# Replacements at a nanobody interface on the Obg domain of GTPase Obg

## The target surface and the starting nanobody

The surface considered here lies on the Obg domain of GTPase Obg from *Desulfatibacillum aliphaticivorans*, a member of a conserved bacterial GTPase family linked to ribosome assembly. The nanobody covers a face built from several strands and the loops beside them, where oily side chains sit among acidic and basic ones. A binder therefore has to offer both nonpolar surface and well-placed charge. Structures and outcomes alike were computed, not measured: the effect of each replacement was inferred from how favorably a structure prediction model rated the modelled interface. Whether any of these nanobodies really binds is unknown.

Target sequence: MKFVDEATLIVQSGDGGRGCVSFRRERFIPRGGPDGGNGGKGGDVVLVATRAKHTLYHFRYKHRFQAQRGGYGSGANRHGKNGEDLLIEVPVGTIVRDAETSEIIADLSVEEERCIVCHGGRGGKGNKHFTSSTYRAPRFAQDGEEGEEKTLKLELKLL

Starting nanobody sequence: QVQLVETGGGLVQAGGSLRLSCVASGGSFSILIAGWFRQAPGKERDFVAGINWRDGGTYYQDSVKGRFTISRDNAKNTVYLQMNSLKPEDTAVYYCKAQVEILTGPDEYASVWGRGTLVTVSS

Here is the predicted structure of the unmutated complex.
């Protein structure tokens, strides 16, 4: 007979930041060239196996997790900061399943073993990125890519 | 089915260097995260180094920081471990591990281990 410890998590990676529409401000020139920077990448959600944890019980109190979104692009070609990855520690011996499909995403059997469960969204490009050989001044930028949201079923195999 | 094959192990004297390679092949897939682990005789398998495939972010066990460098070649689905300033305590079988996304179906992930390559560091 074995003891089984289970948890359900809702995890959400960070959205990418938007690109910026911006133009250089020059004295007595009403429109300078485009200088909008890119948005940053959203953070990933990563599960990390540890020997420091022995149960999944603490997930009863916190079962929703969200990684940091990427920063927005700014003028003067300033790029948004990448969002930090969110590391969620689980006990060594945790099986990670997609709750919707029941497919195994990972079997985390070794300390410091990692798996990415949600990818952060890509940052959007600023208007400077779209400048063409005709030197047009684009008045548009890309939005950031949305992150992912998943429901995970964790199962810890105990003796 | 995705397979990992490690090469580059062997015998080296203390203070020497080796470079390990791990090639992922078999089907249509994208690597998400890859890493190196090692197992010394009579011990559990331990983490050495890892790399996030999308952004190139790396992370290392403290005992190898500054001596080992993990890197990748996206076009070849290959992860490398450059090992410098080797010590006798680095003697182990080194295993590659990768998490992959299978491209022939939606949201199918797999974690795969290689067969290992022996590294022996003599005094």
């Amino acid at each position: 007979m074995k003891f089984v410890d289970e948890a359900t998590l809702i995890v959400q990676s960070g959205d990418g930041g938007r690109g910026c529409v911006s133009f250089r401000r020059e004295r007595f020139i009403p429109r300078g060239g485009p200088d909008g920077g890119n948005g940053g990448k959203g953070g990933d959600v990563v599960l990390v196996a540890t020997r420091a944890k022995h149960t999944l019980y603490h997930f009863r109190y916190k079962h929703r997790f969200q990684a940091q979104r990427g920063g927005y692009g700014s003028g003067a070609n300033r790029h948004g900061k990448n969002g930090e990855d969110l590391l969620i520690e689980v006990p060594v011996g945790t099986i990670v399943r997609d709750a919707e499909t029941s497919e195994i995403i990972a079997d985390l059997s070794v300390e410091e073993e990692r798996c990415i469960v949600c990818h952060g969204g890509r940052g959007g490009k600023g208007n400077k990125h779209f400048t063409s050989s005709t030197y047009r001044a684009p008045r548009f930028a890309q939005d950031g890519e949305e992150g992912e949201e998943k429901t995970l079923k964790l199962e810890l195999k105990l003796l | 089915q995705v397979q990992l094959v490690e090469t580059g192990g062997g015998l080296v004297q203390a203070g020497g260097s080796l470079r390990l390679s791990c090639v992922a092949s078999g089907g249509s897939f994208s690597i998400l995260i890859a890493g190196w682990f090692r197992q010394a005789p009579g011990k559990e398998r331990d983490f050495v180094a890892g790399i996030n495939w999308r952004d190139g972010g790396t992370y290392y066990q403290d005992s190898v920081k500054g001596r080992f460098t993990i890197s990748r070649d996206n076009a070849k689905n290959t992860v490398y471990l450059q090992m410098n300033s080797l010590k006798p305590e680095d003697t182990a079988v080194y295993y590659c591990k990768a998490q992959v996304e299978i491209l022939t179906g939606p949201d199918e992930y797999a974690s795969v281990w290689g067969r290992g390559t022996l590294v022996t560091v003599s005094s």

Residues are numbered sequentially along each chain, not by an antibody scheme.

In the starting model, Ile33 of the nanobody's CDR1 packed on target Ile116, and Tyr59 of CDR2 packed on target Arg114. In CDR3, Lys97 paired with target Glu113, Gln99 packed on target Cys115, and Tyr109 reached target Ile105 and Lys150. The framework took part as well: Phe37 and Trp113 packed on target Val110, Phe47 lay against target Glu112, and Glu44 formed a salt bridge with target Arg51. Each mutant below carried one replacement in the best design so far.

## L32F

Leu32 sits in CDR1, next to Ile33. In the starting design it made only marginal contact with target Ile116. The replacement kept the side chain nonpolar but exchanged it for a larger, aromatic one.

The computed verdict on L32F was reduced binding, by a plain margin, and Leu32 was kept. The model did not settle on a reliable placement for the mutant, so no new contacts can be read from it. The bulk of Phe may be hard to accommodate here, although the slight contact made by Leu32 does little to explain the result.

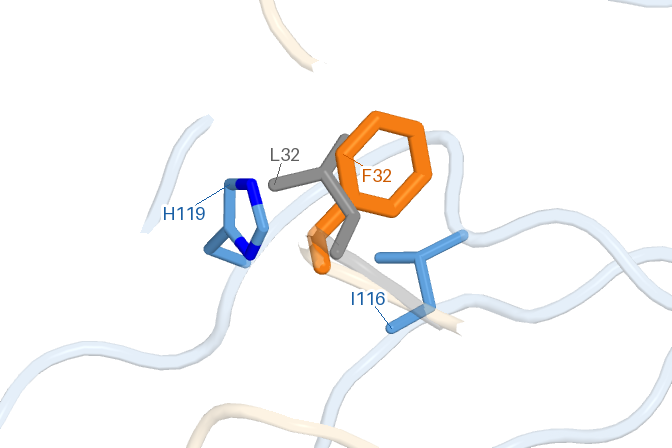
Close-up of L32F laid onto the earlier design's pose, with the old side chain in gray, the new one in orange and target residues Ile116 and His119 in blue. Each close-up shows one of several predicted models, with close polar atoms joined by dashes; only those that persist from model to model count as bonds in the text.

## K97S

Lys97, at the start of CDR3, packed on target Glu113 and formed a salt bridge with it. The replacement put a short, uncharged side chain in its place.

In silico, the K97S mutant's affinity fell far below that of the best design so far, and Lys97 stayed. The mutant had no dependable modelled pose. The likely reason is that Ser carries no positive charge with which to answer target Glu113.

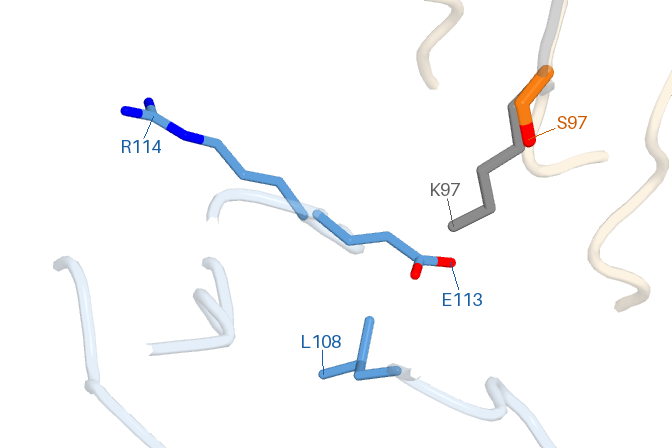
Close-up of K97S laid onto the earlier design's pose, with target residues Leu108, Glu113 and Arg114.

## K97R

The same lysine, with the same packing and salt bridge to target Glu113, was next exchanged for arginine, which keeps the positive charge on a larger head group.

K97R vs. the best design so far: predicted weaker, plainly though not drastically. Lys97 was again retained. The mutant's placement was too uncertain to show what Arg97 would touch. Since the charge was preserved, its loss cannot be the explanation; the larger head group may suit the site less well, but the contacts do not settle the matter.

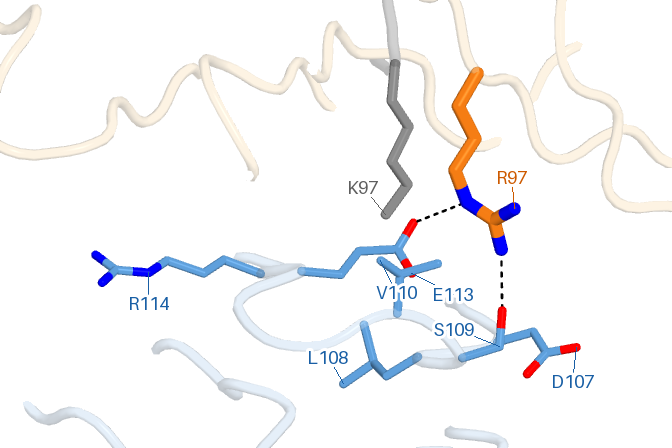
Close-up of K97R, with target residues Asp107, Leu108, Val110, Glu113 and Arg114 among those drawn.

## R54S

Arg54 belongs to CDR2. It packed on target His119, hydrogen-bonded to it, and made a further hydrogen bond to the backbone of target Gly120. The replacement was a small, neutral serine.

The modelled verdict on R54S was plainly reduced binding, and the design kept Arg54. Here too the prediction gave no trustworthy pose. Ser is much shorter than Arg and probably cannot replace both the packing and the hydrogen bonds.

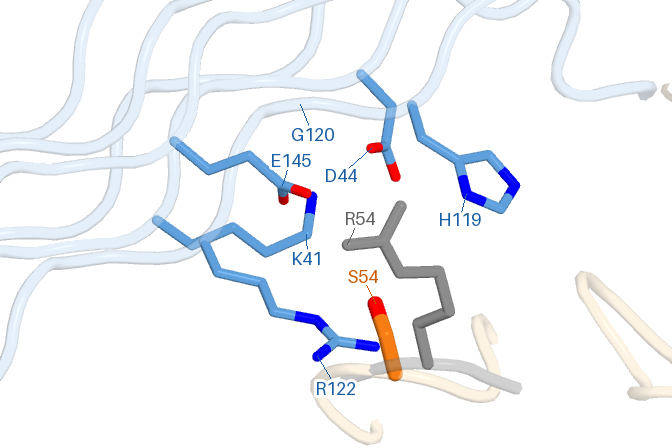
Close-up of R54S, with target residues Lys41, Asp44, His119 and Gly120 among those drawn.

## L32V

Position 32 was then revisited, still in the starting design, where Leu32 only grazed target Ile116. Val is nonpolar like Leu but smaller.

In silico, the L32V mutant's affinity declined plainly relative to the best design so far, which continued unchanged. Its position on the target could not be modelled with confidence. Val offers less nonpolar surface than Leu, but with so little contact at the outset this is a weak explanation.

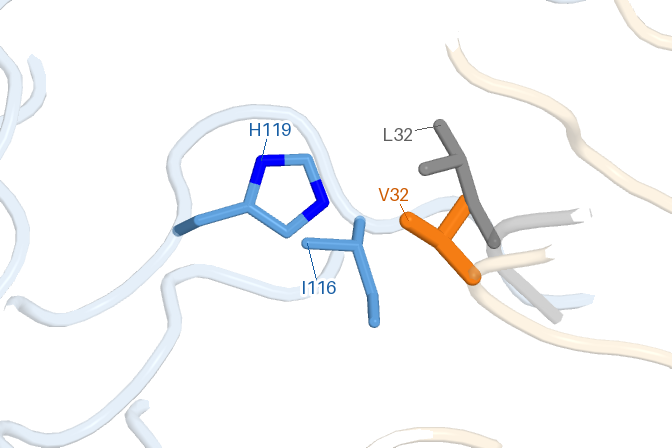
Close-up of L32V, with target residues Ile116 and His119.

## I33T

Ile33, also in CDR1, packed on target Ile116, one nonpolar side chain against another. The replacement introduced threonine, which is smaller and carries a hydroxyl group.

I33T vs. the best design so far: weaker by prediction, and plainly so. Ile33 remained. No well-defined pose was obtained for the mutant. A likely cause is the loss of nonpolar surface facing target Ile116, where a more polar side chain is a poorer match.

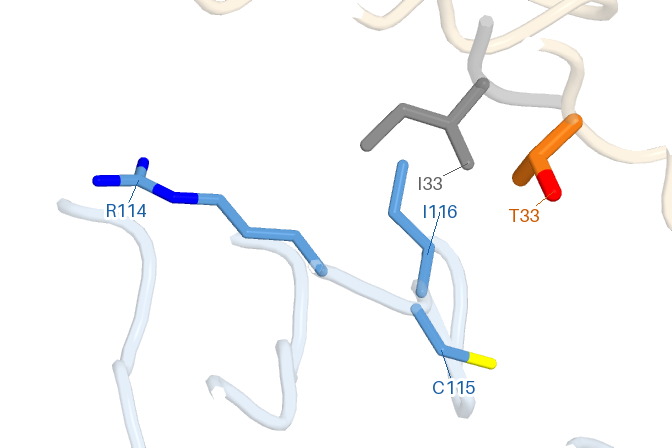
Close-up of I33T, with target residues Arg114, Cys115 and Ile116.

## E108Y

Glu108 lies in CDR3, where it came only marginally near target Glu103, a residue of the same charge. The replacement removed the negative charge and supplied an aromatic side chain.

The predicted verdict on E108Y was greatly improved binding, and the replacement was carried forward. Tyr108 itself formed no lasting contact with the target in the model. The changes appeared nearby: Tyr109 now packed on target His119 and hydrogen-bonded to target Glu148, while Arg54 lost its hydrogen bond to target His119. Removing a negative charge close to target Glu103 probably helped, though the contacts alone do not account for so large a gain.

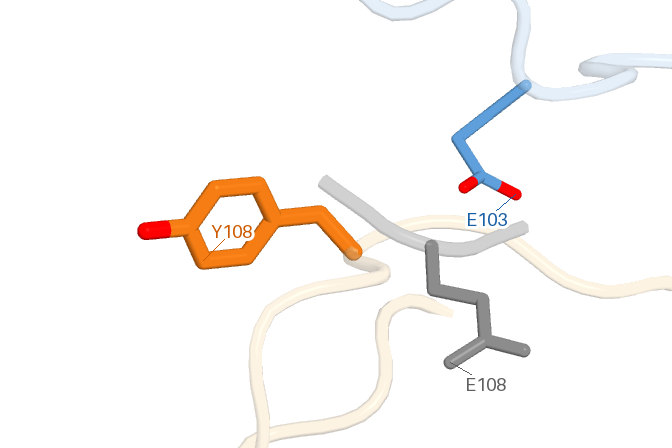
Close-up of E108Y, with target residue Glu103.

## Y59W

Tyr59, in CDR2, packed on target Arg114. The replacement exchanged one aromatic side chain for a larger one, in the design now carrying E108Y.

In silico, the Y59W mutant's affinity was about on par with that of the best design so far, so Tyr59 was kept. Trp59 packed on target Arg114 just as Tyr had, and Ile33 gained packing on target Cys115. Either aromatic side chain seems able to cover the arginine, which fits the lack of a clear difference.

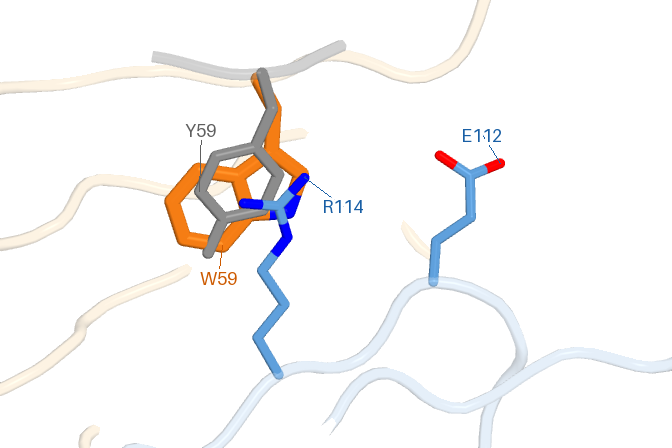
Close-up of Y59W in the design carrying E108Y, with target residues Glu112 and Arg114.

## D55T

Asp55, in CDR2, packed on target Lys41 but also lay near target Asp85, which shares its negative charge. Threonine removed the charge altogether, and with it both the attraction and the repulsion.

D55T vs. the best design so far: far weaker, according to the model. Asp55 was retained. No reliable pose emerged for the mutant. The attraction between Asp55 and target Lys41 may matter more than the strain with target Asp85.

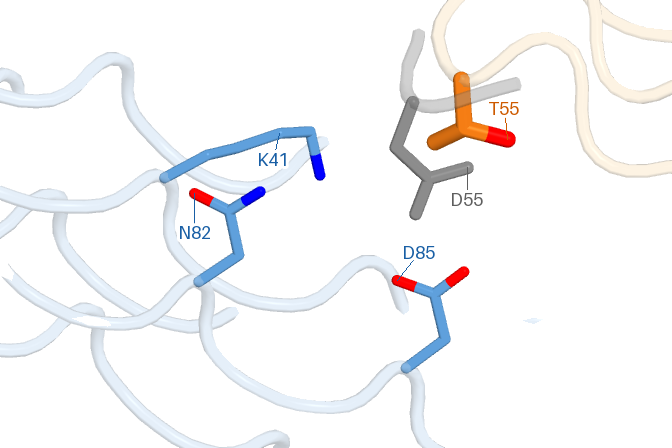
Close-up of D55T, with target residues Lys41, Asn82 and Asp85.

## N52Y

Asn52, another CDR2 residue, hydrogen-bonded to target Asp44 and Asp85. The replacement brought in a much larger aromatic side chain that retains a polar hydroxyl group.

The computed verdict on N52Y was plainly improved binding, and Tyr52 joined Tyr108 in the best design so far. Tyr52 gave up the two aspartates, packed instead on target Val46 and Ile116, and hydrogen-bonded to target Arg114. Leu32 now packed on target His119 and Ile33 on target Cys115, while Tyr109 exchanged its contacts with target His119 and Glu148 for a hydrogen bond to target Lys150. The added nonpolar contact is the likeliest source of the gain.

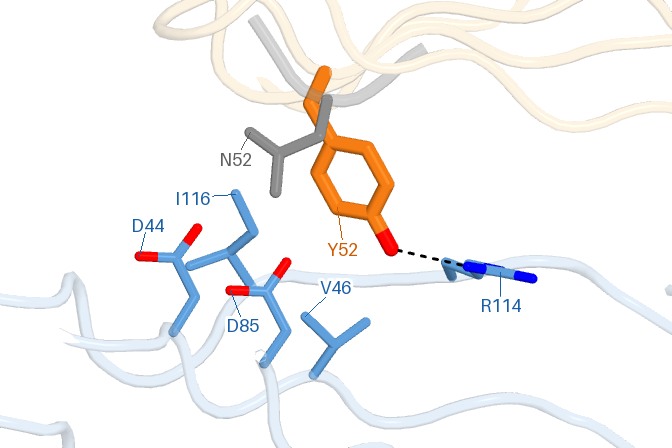
Close-up of N52Y, with target residues Asp44, Val46, Asp85, Arg114 and Ile116.

## Y109R

Tyr109, in CDR3, packed on target Ile105 and hydrogen-bonded to target Lys150. Arginine replaced the aromatic ring with a long, positively charged side chain.

In silico, the Y109R mutant's affinity was roughly level with that of the best design so far, and Tyr109 stayed. Arg109 still packed on target Ile105, hydrogen-bonded to the backbone of target Ile116 and Val117, and formed a salt bridge with target Glu148. It also lay close to target Lys150, which carries the same charge. That repulsion may have offset the new attractions.

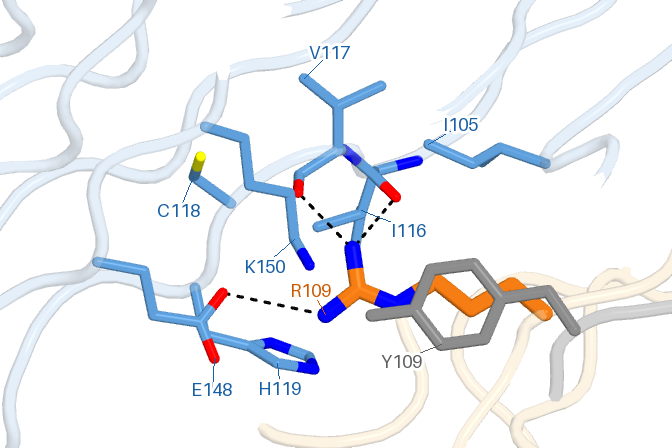
Close-up of Y109R, with target residues Ile105, Ile116, Val117, Glu148 and Lys150 among those drawn.

## S111M

Ser111, near the end of CDR3, made only passing contact with target Ile105 and Ala106. Methionine offered a longer, nonpolar side chain.

S111M vs. the best design so far: about equivalent, as predicted. Ser111 was kept. Met111 packed on target Ala106 and Cys115, but Tyr52 no longer packed on target Ile116. The nonpolar contact gained at one place may have been balanced by that lost at the other.

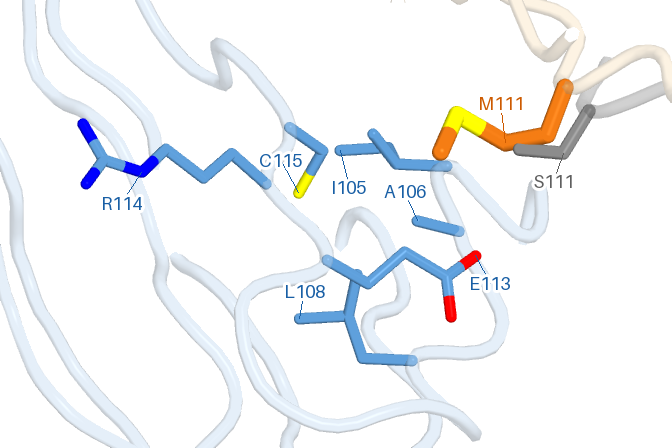
Close-up of S111M, with target residues Ile105, Ala106, Glu113 and Cys115 among those drawn.

## Y59W revisited

The exchange at position 59 was repeated now that Tyr52 was present. Tyr59 still packed on target Arg114.

The modelled verdict on Y59W was essentially unchanged binding, and Tyr59 again remained. Trp59 kept the packing on target Arg114 and added a hydrogen bond to the backbone of target Glu112. Tyr109 gained a hydrogen bond to target His119, whereas the framework residue Trp113 lost its packing on target Val110. These gains and losses may roughly cancel.

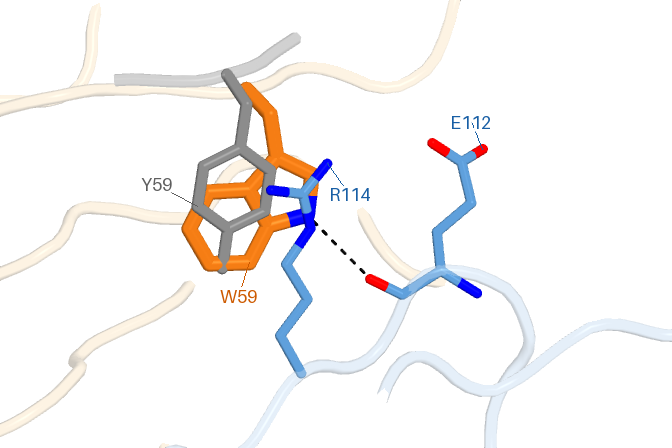
Close-up of Y59W in the design carrying E108Y and N52Y, with target residues Glu112 and Arg114.

## Y52I

Tyr52, introduced by N52Y, packed on target Val46 and Ile116 and hydrogen-bonded to target Arg114. Isoleucine is nonpolar but smaller, and has neither a ring nor a hydroxyl group.

In silico, the Y52I mutant's affinity declined sharply relative to the best design so far, so Tyr52 was kept. Ile52 made only glancing contact with target Asp85 and Ile116. Arg54 gained a hydrogen bond to target His119 but lost its salt bridge with target Asp44. Nonpolar character alone seems insufficient at this position; the size and polar group of Tyr probably both contribute.

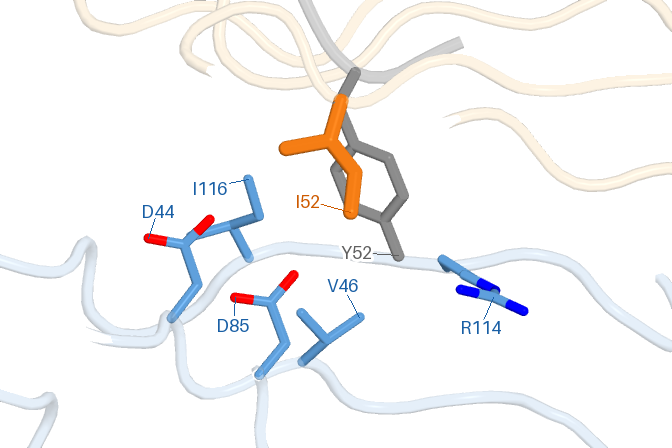
Close-up of Y52I, with target residues Asp44, Val46, Asp85, Arg114 and Ile116.

## L32N

By this stage Leu32 packed on target His119. The replacement exchanged its nonpolar side chain for a polar, uncharged one of similar size.

L32N vs. the best design so far: stronger by prediction, and plainly so. Asn32 was carried forward with Tyr52 and Tyr108. It hydrogen-bonded to target His119, as Glu101 now did too. There were costs: Arg54 lost its salt bridge with target Asp44 and its hydrogen bond to the backbone of target Gly120, and Asp107 came close to the like-charged target Glu103. The likely benefit is a polar partner for the histidine, which neither Phe nor Val could provide.

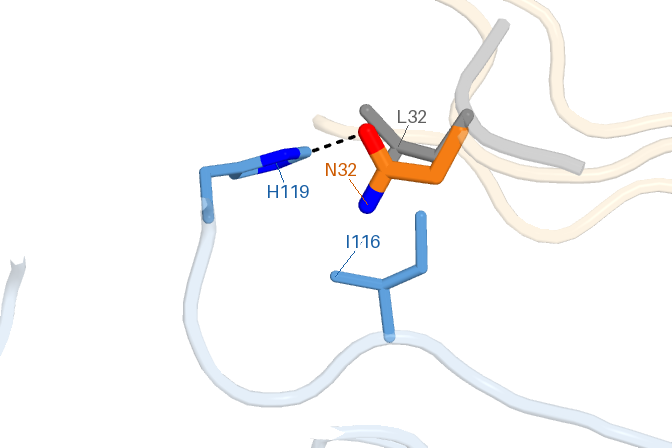
Close-up of L32N, with target residues Ile116 and His119.

## The final design

The best design overall combined E108Y, N52Y and L32N, and its predicted binding was far better than that of the starting nanobody.

Final nanobody sequence: QVQLVETGGGLVQAGGSLRLSCVASGGSFSINIAGWFRQAPGKERDFVAGIYWRDGGTYYQDSVKGRFTISRDNAKNTVYLQMNSLKPEDTAVYYCKAQVEILTGPDYYASVWGRGTLVTVSS

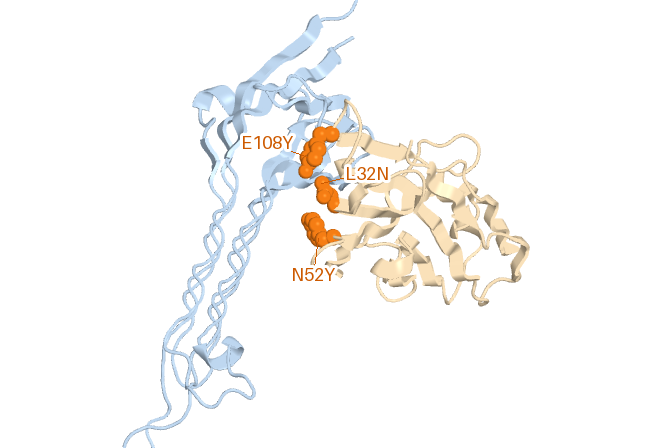
The whole final complex, with the target in pale blue, the nanobody in pale orange and the side chains that differ from the start shown as orange spheres.

## What this target wants from a binder

The predictions favor a nonpolar and aromatic center with charged and polar contacts around it. Ile33 should stay nonpolar against target Cys115 and Ile116. Position 52 favors Tyr, which combines packing on target Val46 and Ile116 with a hydrogen bond to target Arg114; Asn lacked the packing, and Ile was much worse. At position 59 an aromatic side chain suits target Arg114, with Tyr and Trp about equal.

Charge needs closer matching. Lys97 is favored opposite target Glu113, and even Arg was a poorer substitute. Arg54 and Asp55 are also best kept, since the small, neutral replacements tried there were predicted to weaken binding, severely at position 55. At position 108 the predictions favor Tyr over Glu near target Glu103, though whether the ring itself helps or only the loss of charge remains open.

Position 32 favors Asn beside target His119, with the caution that Phe and Val were tried only before Tyr52 and Tyr108 were in place. Positions 109 and 111 appear more tolerant: Arg matched Tyr at the first, and Met matched Ser at the second. The framework contacts through Phe37, Glu44, Phe47 and Trp113 persisted in the final model, but no replacement tested them. What the predictions advise against is trimming the side chains that meet target Glu113, His119 or Ile116, and placing negative charge near target Glu103.